# Sequence changes in a minibinder for a WXG100 family protein

The target is the WXG100 family type VII secretion target from Actinoalloteichus.

Target sequence: MRPVFSYADGEGEMSQQTRLTPAELRATAGRHDSEADSLNRERQRVQGEVSALVSGNSGALINTLKRVHEQWDGEFARIEQKLREMAEQVRNSANKLESTDETSGQDLMNVGNQGNPYAGML

Starting binder sequence: MSKELIKGYKKLIKLLEEALKNIDKYAKILKKIIDEEKKKIPLKDIEKLIEQLKQLKKLLKEILKIIKKMAKKEKKKKKKK

The predicted pose of the binder on its target:
């Protein structure tokens, strides 16, 4: 038997074996945010080197590099955004699991929800 | 809920795979610049950019591996039939 880290012996192992706890879901969301942060950091380093390279230079190949870099950089922006969206969706799943015990009401609204670390963001 | 997560992870996998392919195209352009513009552009700066792209490629591969694992876990959890 795997490391029964839940120990909720009353319900048995099946509920822990196939389902993540709210804490585990929030850890996953944090991992996706960290992935987005790391990606953004490396993306900025590449941008800095491209800017240095094209500064003071011109020519057909440099213009091609600029265009390819801009397209490529746009793809990374989309990946970063999607990672943060996945983090939010996973966090919402954790909130839903917690709210199921209380009621199916509106506790995902602005009722002091602290499961969303960027609750002030727009 | 789980269906939305699976859909999101699948789209992210596609974006990551496309970015990995485009890094290789980017590296080819840099090598072409080395061959054709080497006296006009400091070779050291181009080599540094290539190295940074290799580090970014490694990061993308690590992220892709994690996201594929999460997508697989969500699929087994939901709609197994």
């Amino acid at each position: 038997m795997r490391p029964v880290f839940s120990y909720a012996d009353g319900e048995g192992e099946m509920s822990q074996q196939t389902r993540l706890t709210p804490a585990e879901l929030r850890a996953t969301a944090g991992r996706h945010d960290s992935e987005a942060d790391s990606l953004n950091r490396e993306r900025q380093r590449v941008q800095g080197e491209v800017s240095a390279l094209v500064s003071g230079n011109s020519g057909a190949l440099i213009n091609t590099l600029k265009r390819v870099h801009e397209q490529w950089d746009g793809e990374f922006a989309r990946i970063e955004q999607k990672l943060r969206e996945m983090a939010e969706q996973v966090r919402n799943s954790a909130n839903k699991l917690e709210s199921t015990d209380e009621t199916s009401g509106q506790d995902l609204m602005n009722v002091g929800n602290q499961g969303n670390p960027y609750a002030g963001m727009l | 809920m789980s269906k939305e997560l699976i859909k999101g992870y699948k789209k992210l996998i596609k974006l990551l795979e496309e970015a990995l392919k485009n890094i290789d195209k980017y590296a080819k352009i840099l090598k072409k610049i080395i061959d054709e513009e080497k006296k006009k552009i400091p070779l050291k700066d181009i080599e540094k950019l290539i190295e940074q792209l290799k580090q970014l490629k490694k990061l993308l591969k690590e992220i892709l591996k994690i996201i594929k694992k999460m997508a697989k876990k969500e699929k087994k959890k939901k709609k197994k039939k």

All structures and effects described here are computational predictions, and none has been checked by experiment.

## The two binder helices

The first mutant makes the changes L12K, L30I and K77I in the starting binder, the initial baseline, and the predicted loss is large. The complex cannot be modelled reliably. Originally, binder L12 lies against target K82 and L83, binder L30 against target L65, and binder K77 against target T18. A new lysine beside target K82 could cause repulsion, but its effect is not isolated.

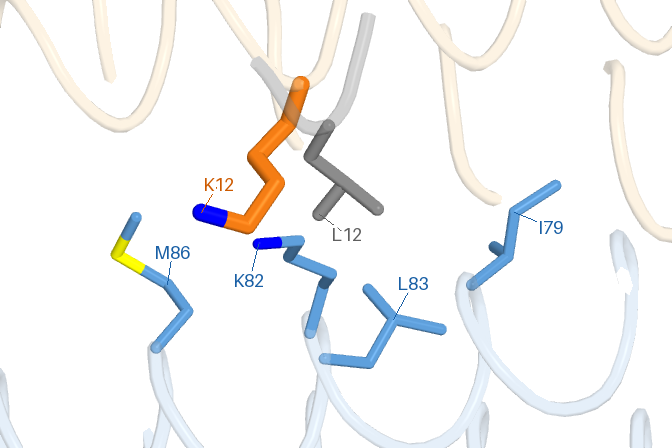
Binder change L12K, with the old side chain in gray, the new one in orange and target I79, K82, L83 and M86 in blue. Only one of the repeated predictions is pictured each time, with dashes for its possible hydrogen bonds; the text follows the consensus of the predictions, so the two can differ.

Y26F with L56D ranks better and becomes the baseline. Binder F26 gives up the tyrosine's hydrogen bond to target H69 but adds target V46, V50 and V68 to its nonpolar neighbors. Binder D56 loses the leucine's contact with target W72, stays against target F76 and brings a negative charge close to target E42. That pairing looks unfavorable, so the contacts explain the gain only in part.

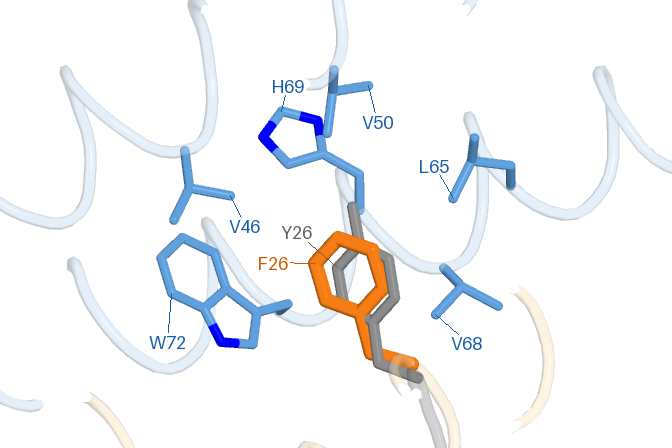
Binder change Y26F among target V46, V50, L65, V68, H69 and W72.

Y9L with K48L is expected to hurt badly, and no dependable binding arrangement emerges. Leucine can reproduce neither the hydrogen bond from binder Y9 to target H32 nor the salt bridge from binder K48 to target E49. Either polar link, or both, may help hold the helices in register.

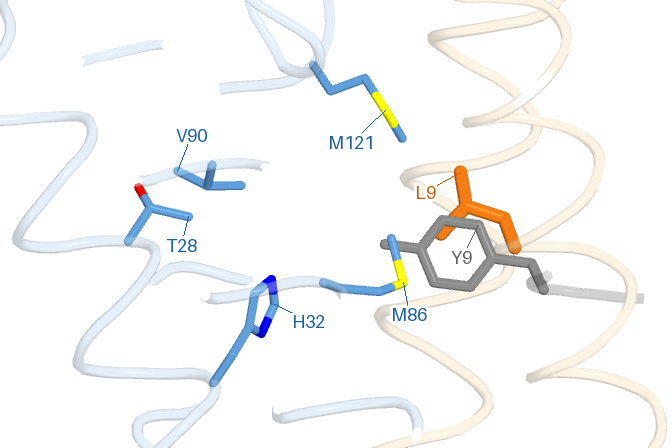
Binder change Y9L near target T28, H32, M86 and V90.

For L16A with L60F, the predicted effect is strongly negative. Binder A16 hardly reaches target I79, which the leucine covered. Binder F60 keeps target F76 and extends to target L39 and I79. The alanine may leave a cavity, or the ring may crowd the space between the helices.

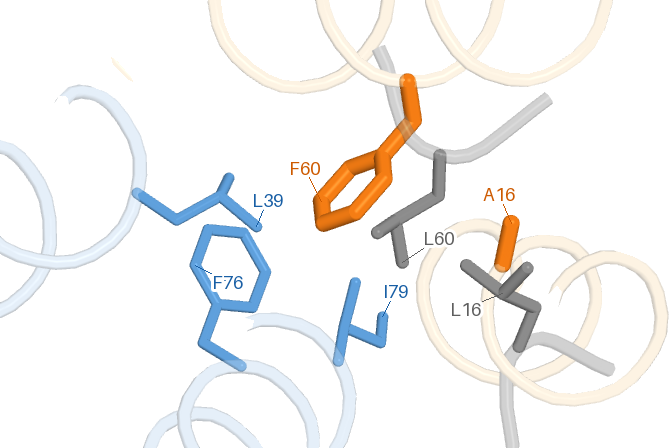
Binder changes L60F and L16A with target L39, F76 and I79.

The mutant carrying F26Y and I29L ranks about level with the baseline, which is kept. Binder Y26 recovers the hydrogen bond to target H69 and loses target V46 and V50, while binder L29 adds target V68. The polar and nonpolar contacts exchanged here may be of similar value.

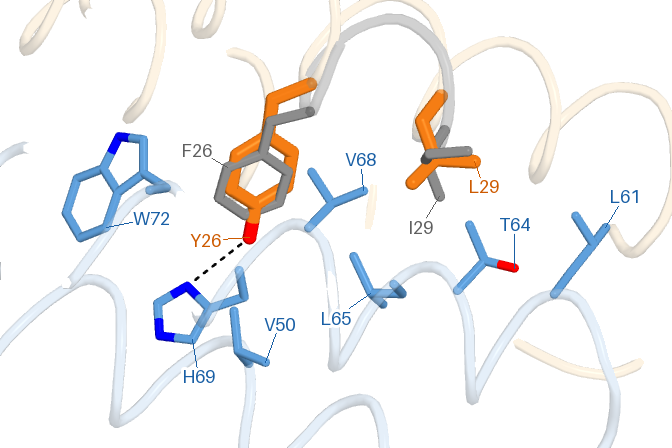
Binder changes F26Y and I29L beside target T64, L65, V68, H69 and W72.

L5I with L53F gives a large predicted loss. Binder residue 5 shifts from target Q89 to M86, and binder F53 keeps target W72 while adding V46. Binder F26 meanwhile loses target V50. The added ring may disturb neighboring side chains, and beta-branched isoleucine generally suits a helix less well than leucine.

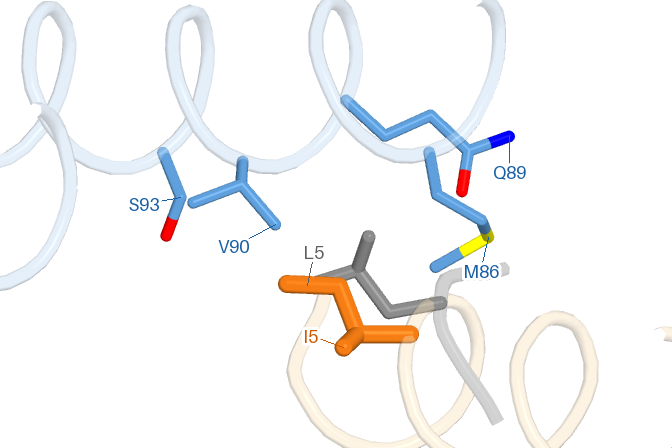
Binder change L5I near target M86, Q89, V90 and S93.

L16K with L53H ranks far worse, and the binder shifts on the target. Binder K16 still meets target I79, while binder residue 53 moves from target W72 to F76. Both changes put polar groups against hydrophobic surface, where they probably shed water without adequate compensation.

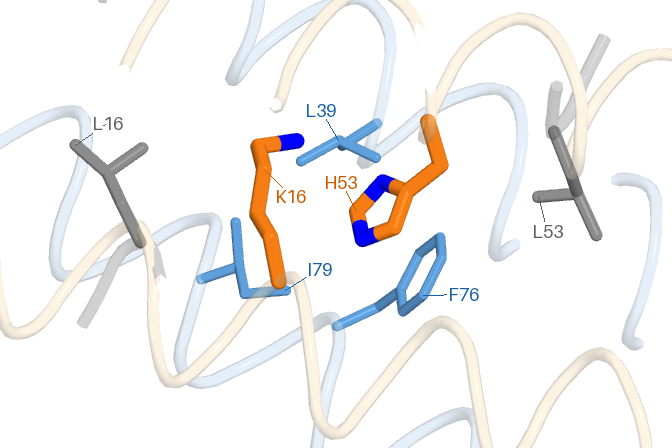
Binder changes L53H and L16K with target L39, F76 and I79, the old binder overlaid on the new pose.

## The second binder helix and its surroundings

L49F with L59I is expected to hurt. Binder F49 retains target V46 and E49 and spreads onto target V50 and L53. Binder I59 leaves target S38 and L39 for E42. Exchanging a hydrophobic partner for a charged one may outweigh the ring's wider reach, although the ring could itself fit poorly.

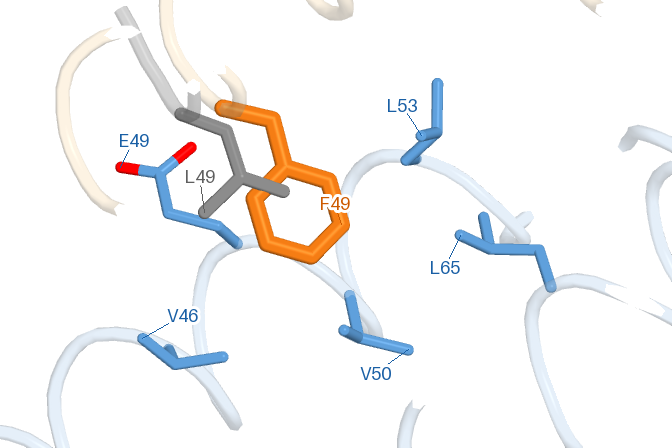
Binder change L49F against target V46, E49, V50 and L53.

The predicted effect of D45E with L59A is negative. Binder residue 45 only grazes target L53 with either acidic side chain. Binder A59 contacts target F5 in place of S38 and L39, and binder I63 also loses target L39. Poorer coverage of that leucine is a plausible cause.

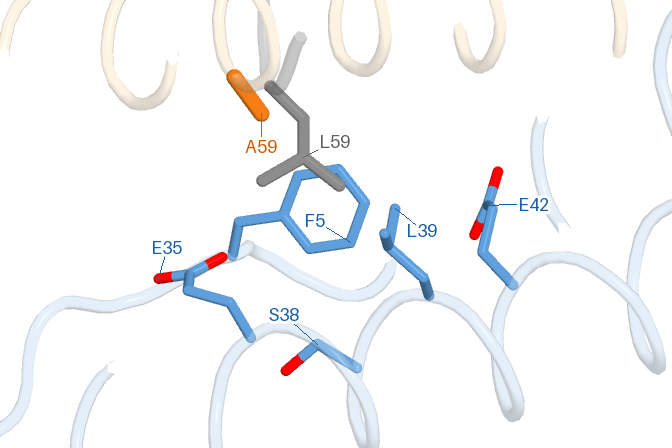
Binder change L59A near target F5, S38, L39 and E42.

Combining I29F and L59Y produces a large predicted loss. Binder Y59 keeps the leucine's partners, target S38 and L39, and binder F29 adds target L61. However, binder F26 loses target V46 and V50, and binder L30 loses target L65, suggesting that the extra bulk pushes established contacts apart.

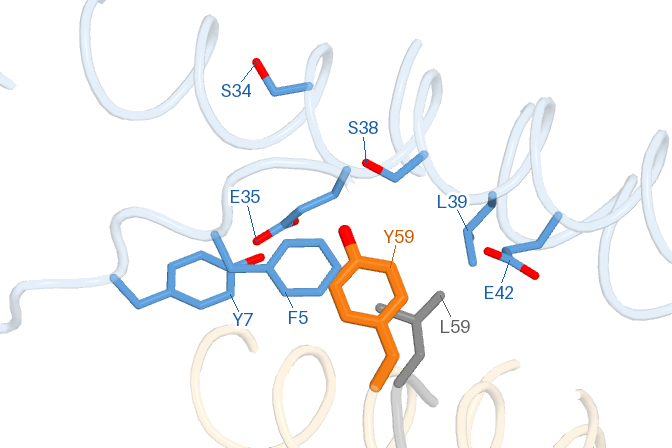
Binder change L59Y near target F5, Y7, S38 and L39.

## The polar edge of the first binder helix

E18T, N22D and F26Y together give a predicted gain, and all three enter the baseline. Binder T18 removes a negative charge near target E75 and makes little contact itself. Binder D22 forms a hydrogen bond to target Q71, which the asparagine only skimmed, though it brings its own charge near target E75. Binder Y26 again bonds to target H69. Since F26Y made no evident difference alongside I29L, the other two changes may matter more, but neither is tested alone.

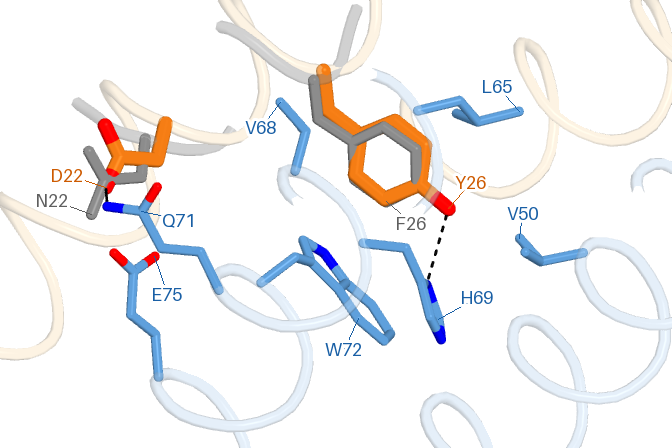
Binder changes F26Y and N22D with target H69, Q71, W72 and E75.

K11E with L16I is expected to help, and both changes are carried forward. Binder residue 11 already lies against target K82, and reversing its charge creates a salt bridge. Binder I16 preserves the hydrophobic contact with target I79. The charge pairing is the more visible explanation, although the isoleucine may contribute.

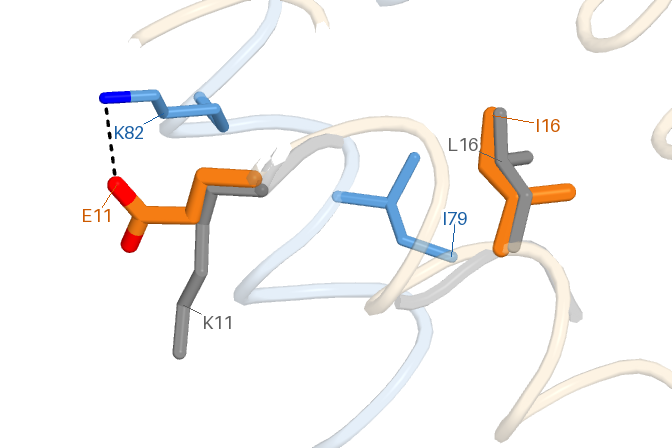
Binder changes K11E and L16I beside target I79 and K82.

## The connecting loop and the helical faces

D45L with I46Y ranks worse than this baseline. Both new binder side chains settle against target L53, which their predecessors scarcely reached, and binder L49 joins them. Binder loop residue I41, however, loses target L53 and N57. The new contacts may come at the price of displacing the loop.

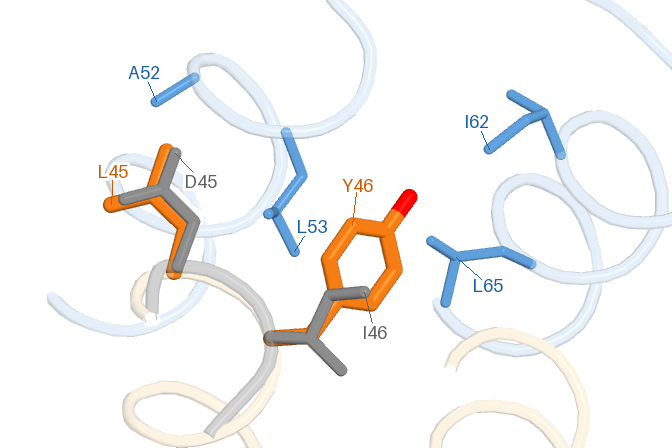
Binder changes I46Y and D45L near target A52, L53, I62 and L65.

For I29L with I66V, the predicted effect is roughly neutral, and the baseline stays. Binder L29 again adds target V68 to T64 and L65, and the smaller binder V66 still reaches target R31. Both positions appear to tolerate a modest change in aliphatic shape.

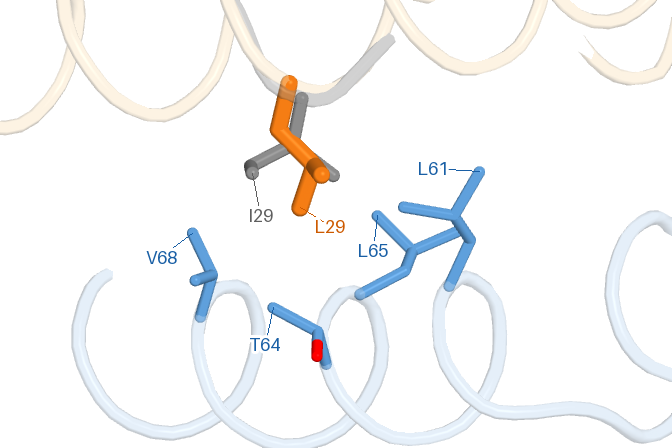
Binder change I29L with target L61, T64, L65 and V68, the old binder overlaid on the new pose.

Y26F with I33M is expected to make little difference and is not adopted. Binder F26 once more trades the hydrogen bond to target H69 for contact with target V46 and V50, while binder M33 keeps target L61 and L65. The two rings seem nearly interchangeable, which hints that L56D contributed to the earlier gain despite its charge.

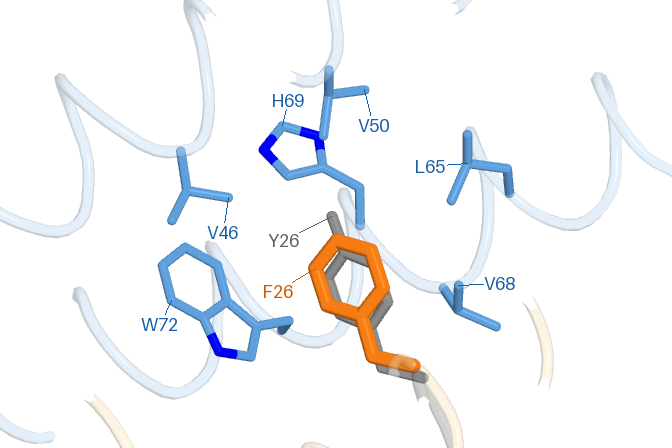
Binder change Y26F surrounded by target V46, V50, L65, V68, H69 and W72.

I29L with E74F ranks about the same, leaving the baseline in place. Binder L29 picks up target V68 as before. Binder F74 reaches target L20 and L25, whereas the glutamate had no consistent partner. The contacts do not explain why this added hydrophobic coverage brings no benefit.

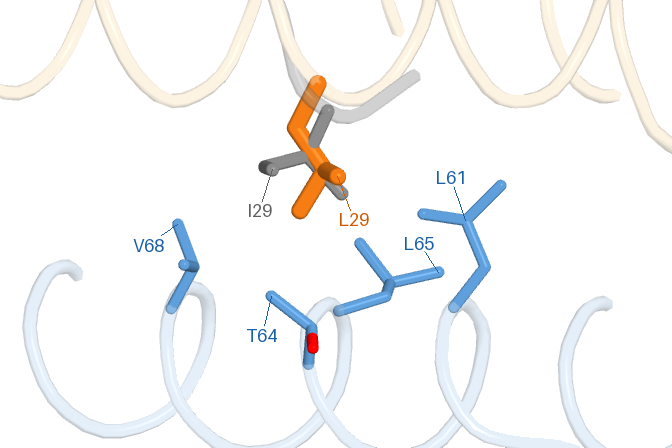
Binder change I29L beside target L61, T64, L65 and V68.

Y9W, I16L and I41Y yield neither a clear predicted gain nor a loss, and are not retained. Binder W9 preserves the hydrogen bond to target H32 and the contact with target M86. Binder L16 stays on target I79, and binder Y41 adds target I62 to L53 and N57. Each replacement appears able to fill its predecessor's role.

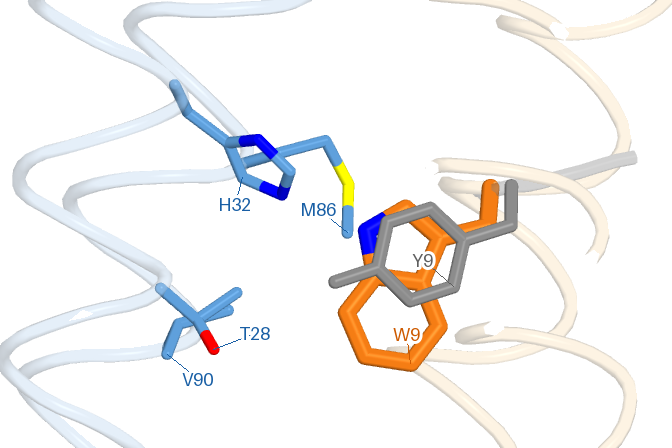
Binder change Y9W near target T28, H32, M86 and V90.

With T18K, Y26Q and D56R, the predicted effect is strongly negative. Binder K18 forms a salt bridge with target E75, and binder R56 removes the like-charge pairing with target E42 while adding target V46 and W72. Binder Q26, however, loses target L65 and H69 and bonds instead to the backbone of target V68. The hydrogen bond from binder D22 to target Q71 also disappears. Losing the aromatic ring may outweigh the better charge matching, though the long arginine could also be disruptive.

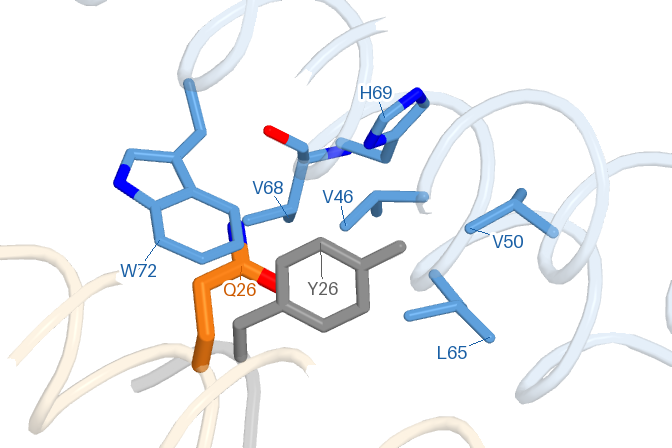
Binder change Y26Q among target L65, V68, H69 and W72.

## The complete interface

The best design overall is the baseline reached with K11E and L16I. It also carries E18T, N22D and L56D, with position 26 back at its original tyrosine. It ranks far better than the starting binder, and its interface is predicted with confidence.

Final binder sequence: MSKELIKGYKELIKLIETALKDIDKYAKILKKIIDEEKKKIPLKDIEKLIEQLKQDKKLLKEILKIIKKMAKKEKKKKKKK

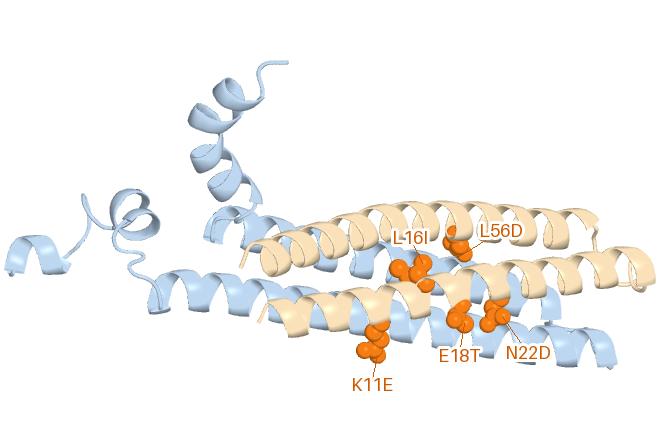
The final complex, with the target in pale blue, the binder in pale orange and side chains that differ from the start as orange spheres.

The predictions favor a binder with a largely aliphatic face across both helices. Binder L12 and I16 cover target I79, binder I23 and L60 meet target F76, and binder I29, L30 and I33 gather around target L65. Binder L53 lies against target W72, and binder L59 and I63 cover target L39. Leucine or isoleucine serves at binder positions 16 and 29. Aromatic side chains are favored at binder position 26, as tyrosine or phenylalanine, and at position 9, where tyrosine or tryptophan can hydrogen-bond to target H32.

Around this core, the favored design pairs binder E11 with target K82, binder K48 with target E49, and binder D22 with target Q71. It also has threonine at binder position 18 and aspartate at 56, although the separate value of each is unresolved.

The predictions argue against polar replacements at binder positions 12, 16, 26 and 53 that remove their hydrophobic character, alanine at 16 or 59, and the joint loss of the polar links at 9 and 48. Mutants that add rings at binder positions 29, 46, 49, 53, 59 or 60 also rank worse, even where contacts are gained. Each of these changes is assessed alongside others, but together they favor closely fitting hydrophobic side chains, bordered by complementary polar groups, over added bulk.